# Reading a minibinder interface on Legionella np20

The surface this minibinder covers is a patch of helices and neighbouring loops, with a mix of charged, polar and aromatic side chains. It belongs to np20, a Fur-family transcriptional regulator from Legionella. Every structure and binding effect here is computed, not measured.

Target sequence: MYPERFNQYCNGLVNRLTSLRKSILYILWSANRPLKAYEILELLLETKINAQPPTVYRVLDYFVFAGLVHKVESIQCYTLCQQPEQHLPSELLMVCNHCHQVQEVYDNQLRQLFKQITENSHFNLGQAAIELKGLCQLCEEKGCMTCQPD

Starting binder, 91 residues: GPFTLEDAERMLRQLPGMTAELTEAYARRLREGRRQSPRALLLAMSDLIEERLEAAEESGSPEAPRQAAELDAAYEEVRRHQRELVAAERQ

Each design makes one replacement in the binder and is compared with the parent, the best design so far.

## 1. Glutamine in place of Glu51

Glu51, on binder helix 3, forms a salt bridge with target Arg16. Could glutamine here weaken the interaction?

Prediction: Yes, it likely weakens it.

Gln51 only grazes target Arg16 and Thr18. Glutamine keeps the shape but not the charge, so the lost bridge is the probable cause.

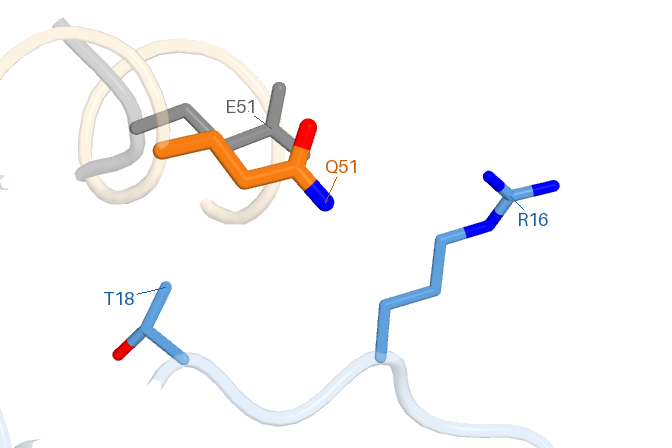
Glutamine (orange) in place of Glu51 (gray), with target Arg16 and Thr18 (blue). Throughout, dashed lines are the polar contacts of just the one model drawn; the description keeps to bonds found in a majority of the models.

## 2. Phenylalanine in place of Leu42

Leu42, on helix 3, rests against target Phe65. Assume phenylalanine is introduced. Is binding predicted to drop?

Prediction: No, it should stay level, and leucine remains.

Phe42 also meets that ring, but binder Leu85 and Val86 lose it, and Val86 leaves target Gln127. The larger side chain may simply trade contacts with its neighbours.

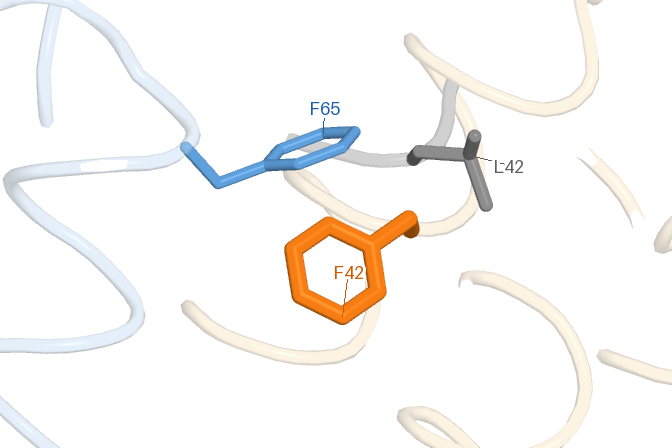
Phenylalanine in place of Leu42, with target Phe65.

## 3. Aspartate in place of Tyr75

Tyr75, on helix 4, lies against target Arg58. Is the aspartate variant an improvement or a regression?

Prediction: An improvement in computed binding. This design becomes the parent.

Asp75 lies against the same arginine. A negative charge might suit that neighbour, but no new salt bridge appears, and the contacts leave the gain unexplained.

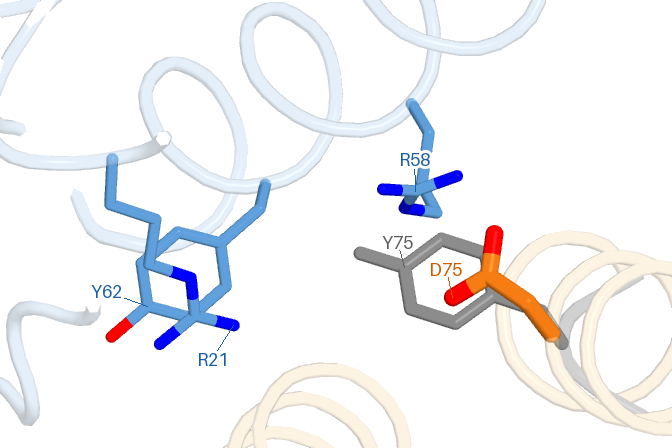
Aspartate in place of Tyr75, with target Arg21, Arg58 and Tyr62.

## 4. Aspartate in place of Leu53

Leu53, on helix 3, also presses against target Arg58. Which direction does binding move with aspartate here?

Prediction: Sharply downward in the model.

Asp53 hardly reaches the arginine. Binder Glu50 loses its salt bridge to that residue and gains a hydrogen bond to target Thr18. Leucine probably holds the arginine in position, a job ill suited to a short, charged side chain.

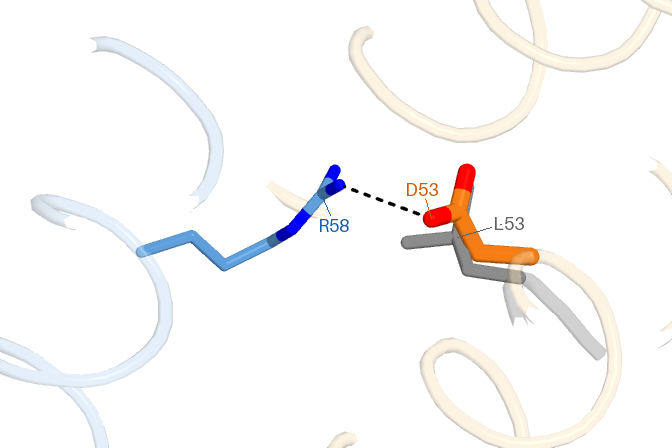
Aspartate in place of Leu53, with target Arg58.

## 5. Valine in place of Arg79

Arg79, on helix 4, touches target Asp61 and forms a salt bridge with it. Would you expect valine to improve on the parent?

Prediction: No, it is expected to be a large step backward.

Val79 makes no lasting target contact, and a hydrogen bond gained between binder Arg90 and target Ser90 does not compensate. Losing both reach and charge likely explains the fall.

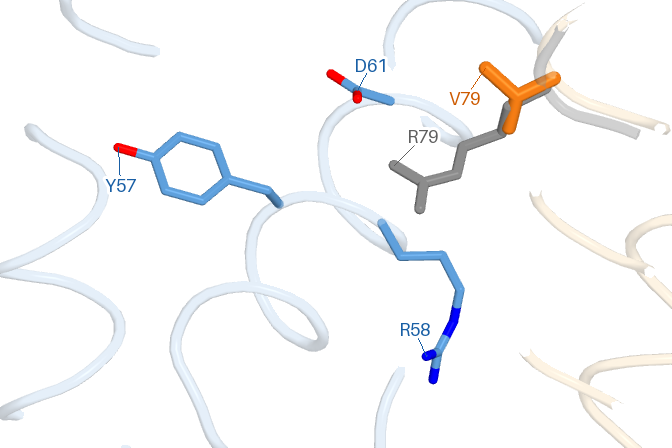
Valine in place of Arg79, with target Tyr57, Arg58 and Asp61.

## 6. Glutamine in place of Glu54

Glu54, on helix 3, touches target Thr18 and hydrogen-bonds to the backbone of target Ser19. Could glutamine weaken the interaction?

Prediction: Unlikely; it should stay similar. The parent keeps glutamate.

Gln54 loses the threonine contact but preserves the hydrogen bond, which a neutral amide can also make. Charge seems dispensable here.

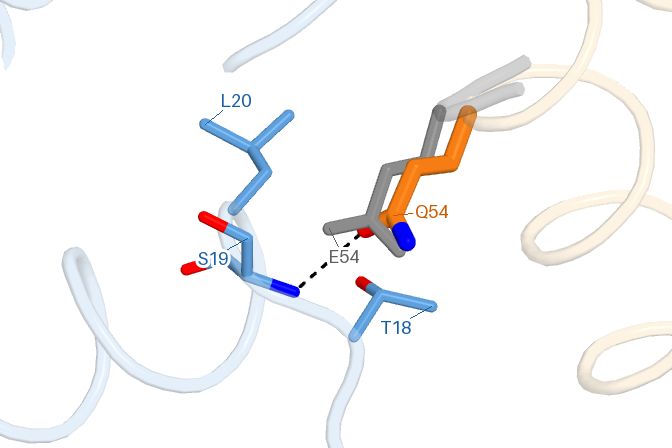
Glutamine in place of Glu54, with target Thr18, Ser19 and Leu20.

## 7. Histidine in place of Arg79

Assume histidine replaces Arg79, the salt-bridge partner of target Asp61. Is binding predicted to drop?

Prediction: Yes, it is predicted to drop steeply.

His79 touches and hydrogen-bonds to the aspartate, without a salt bridge. Around target Arg58, binder Asp75 and Glu76 gain bridges, Glu50 loses its own, and Leu53 and Asp75 lose their packing. Histidine, like valine, is shorter than arginine and is usually neutral, which suggests this position needs a long, positive side chain.

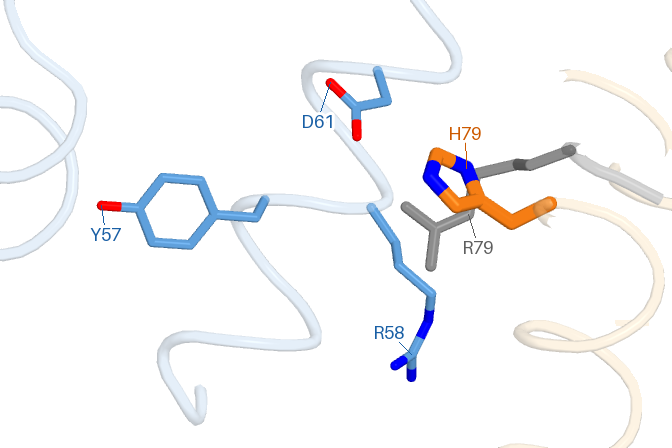
Histidine in place of Arg79, with target Tyr57, Arg58 and Asp61.

## 8. Arginine in place of Ala87

Ala87, on helix 4, just brushes target Gln127. Is the arginine variant an improvement or a regression?

Prediction: Neither; modelled binding is on par, and alanine stays.

Arg87 makes the same glancing contact. Its added length and charge apparently find no partner.

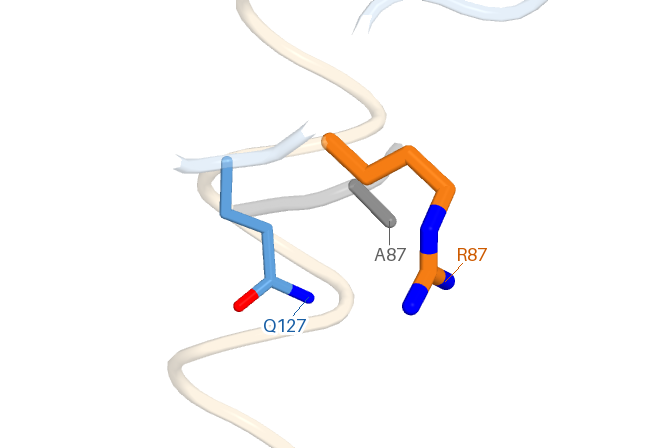
Arginine in place of Ala87, with target Gln127.

## 9. Alanine in place of Arg34

Arg34, on helix 2, has no consistent contact with the target. Which direction does binding move with alanine?

Prediction: Upward in the model. This design, which also carries Asp75, becomes the parent.

Ala34 does not engage the target either, and binder Glu51 loses its packing against target Arg16 while keeping the salt bridge. These contacts do not explain the gain. Less positive charge facing an arginine-rich site, or a steadier helix, might contribute.

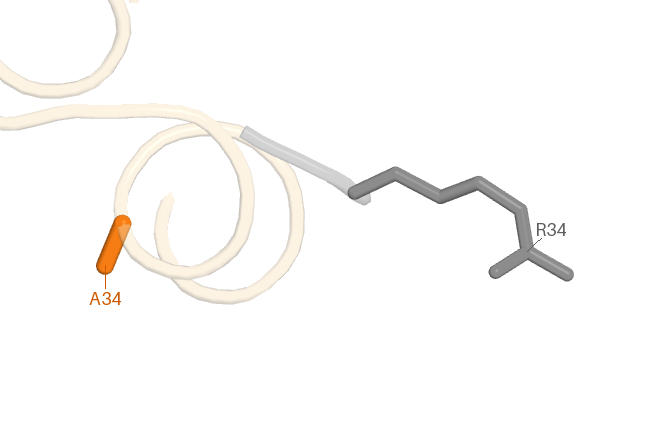
Alanine in place of Arg34, with the old binder laid onto the new pose and no target residue near enough to draw.

## 10. Tyrosine in place of Glu51

Glu51 still pairs with the charge of target Arg16. Would you say tyrosine improves on the parent?

Prediction: No, it is likely a step backward.

Tyr51 lies against target Arg16 and Thr18, while binder Arg90 loses its packing against target Gly126. Both neutral replacements at position 51 fare worse, so surface contact seems no substitute for the charge pair.

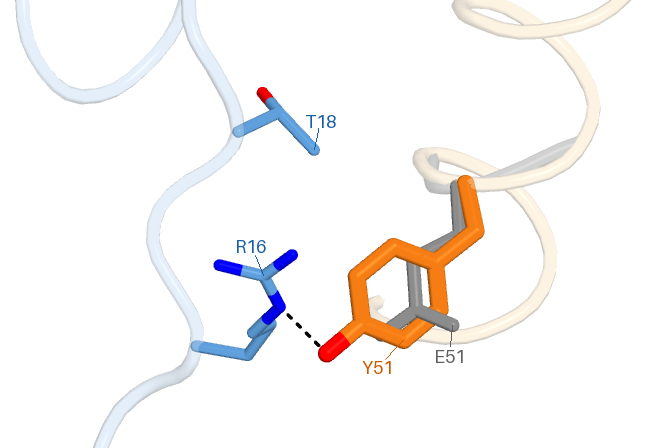
Tyrosine in place of Glu51, with target Arg16 and Thr18.

## 11. Tyrosine in place of Arg29

Arg29, on helix 2, sits against target Arg16, bringing positive charges close together. Could tyrosine weaken the interaction?

Prediction: Unlikely; it should stay about the same, and arginine is retained.

Tyr29 keeps the contact and removes the like charge. Perhaps the repulsion costs little because acidic binder residues lie nearby.

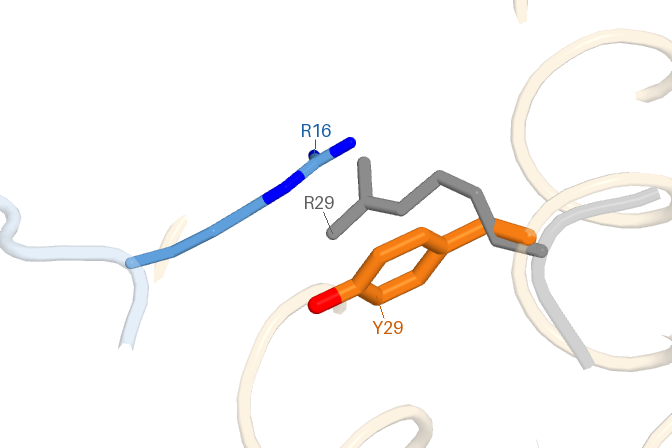
Tyrosine in place of Arg29, with target Arg16.

## 12. Methionine in place of Arg39

Arg39, on helix 3, leans on target Phe65 and hydrogen-bonds to its backbone. Assume methionine is introduced. Is binding predicted to drop?

Prediction: Yes, the predicted drop is large.

Met39 keeps the packing, but its side chain cannot donate that bond. Binder Arg83 gains contact with target Phe65, binder Leu42 and Leu85 lose it, and binder Glu51 loses its bridge to target Arg16. The hydrogen bond may help seat the whole binder.

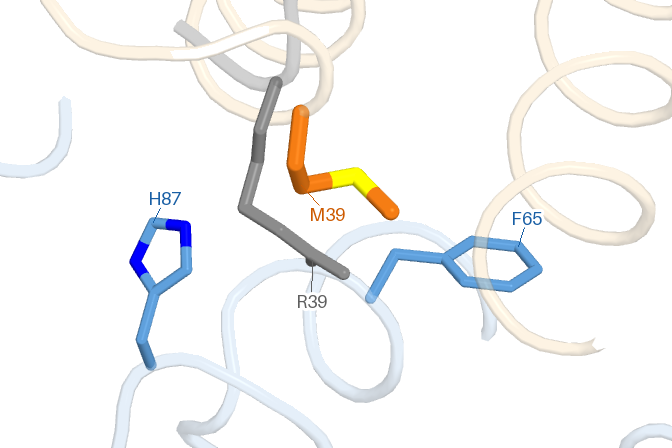
Methionine in place of Arg39, with target Phe65 and His87.

## 13. Tryptophan in place of Asp75

The parent's Asp75 rests against target Arg58. Is the tryptophan variant an improvement or a regression?

Prediction: Neither; it should perform on par. Aspartate stays.

Trp75 spreads across target Arg58, Asp61 and Tyr62. Since a bulky neutral ring matches aspartate, neither small size nor negative charge is a requirement here. Broader packing may offset whatever aspartate offers.

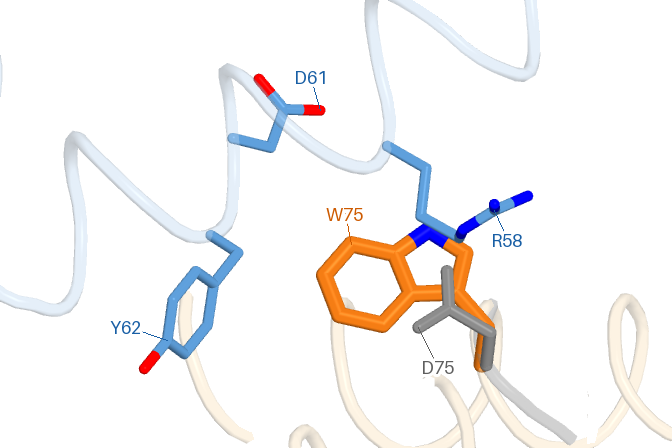
Tryptophan in place of Asp75, with target Arg58, Asp61 and Tyr62.

## 14. Tyrosine in place of Glu54

Glu54 contacts target Thr18 and hydrogen-bonds to the backbone of target Ser19. Which direction does binding move with tyrosine?

Prediction: Far downward, as computed.

Tyr54 touches the serine but makes no hydrogen bond. Glutamine keeps that bond and holds level, so its loss, perhaps together with the ring's bulk, is the likely cause.

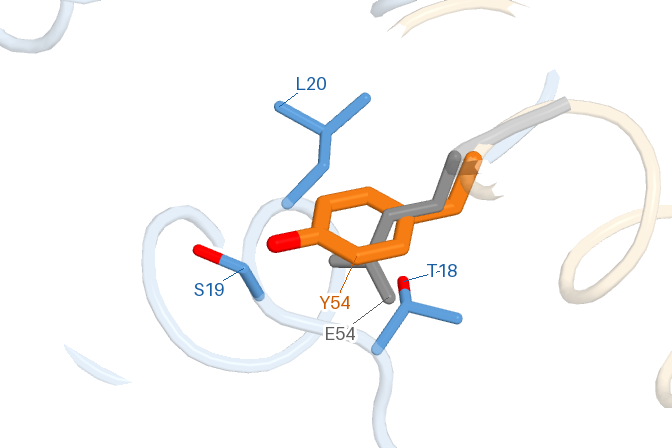
Tyrosine in place of Glu54, with target Thr18, Ser19 and Leu20.

## 15. Aspartate in place of Glu57

Binder Glu57, on helix 3, makes no sustained target contact. Would you expect aspartate to improve on the parent?

Prediction: No, the two should be roughly equal, and glutamate remains.

Asp57 is just as unengaged. Shortening the side chain while keeping its charge probably changes little for the target.

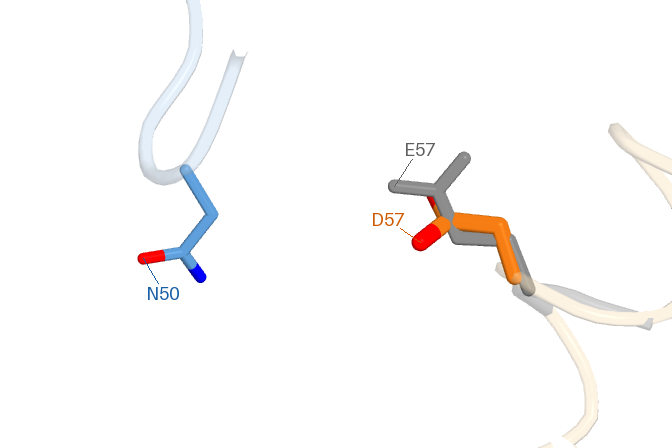
Aspartate in place of Glu57, with target Asn50.

## What this target wants from a binder

The best design carries aspartate in place of Tyr75 and alanine in place of Arg34. It is predicted to bind far better than the start, and its interface is modelled with confidence.

Final sequence: GPFTLEDAERMLRQLPGMTAELTEAYARRLREGARQSPRALLLAMSDLIEERLEAAEESGSPEAPRQAAELDAADEEVRRHQRELVAAERQ

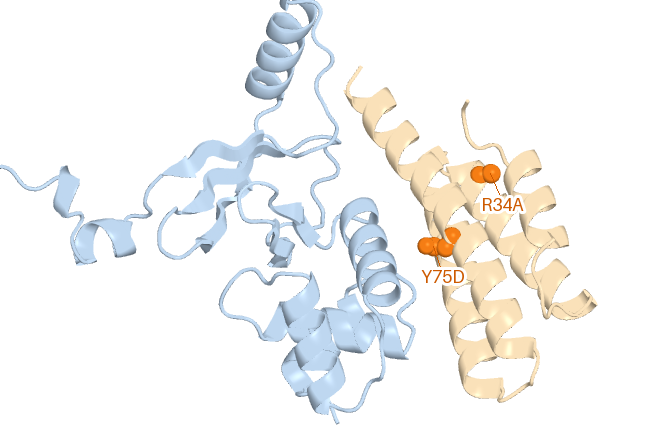
The final complex, with the target pale blue, the binder pale orange and the replaced side chains, Ala34 and Asp75, as orange spheres.

Binder helices 3 and 4 carry most of the interface. The predictions favor glutamate at position 51 and arginine at 79, for salt bridges with target Arg16 and Asp61 respectively. They favor hydrogen bonds to the target's backbone: arginine at 39 for Phe65, and glutamate or glutamine at 54 for Ser19. At 53, they prefer nonpolar leucine to aspartate against target Arg58.

Binder Asp47, Glu50 and Asp72 add salt bridges to target arginines, and binder Leu43, Leu85 and Val86 help cover target Phe65, though no replacement tests them. Binder positions 29, 42, 57 and 87 tolerate the alternatives tried. Alanine is favored at 34, and aspartate or tryptophan at 75, for reasons the contacts leave open.

The predictions argue against neutralizing the tested salt bridges, trading a backbone hydrogen bond for packing alone, or giving up nonpolar contact merely to put an acid beside an arginine.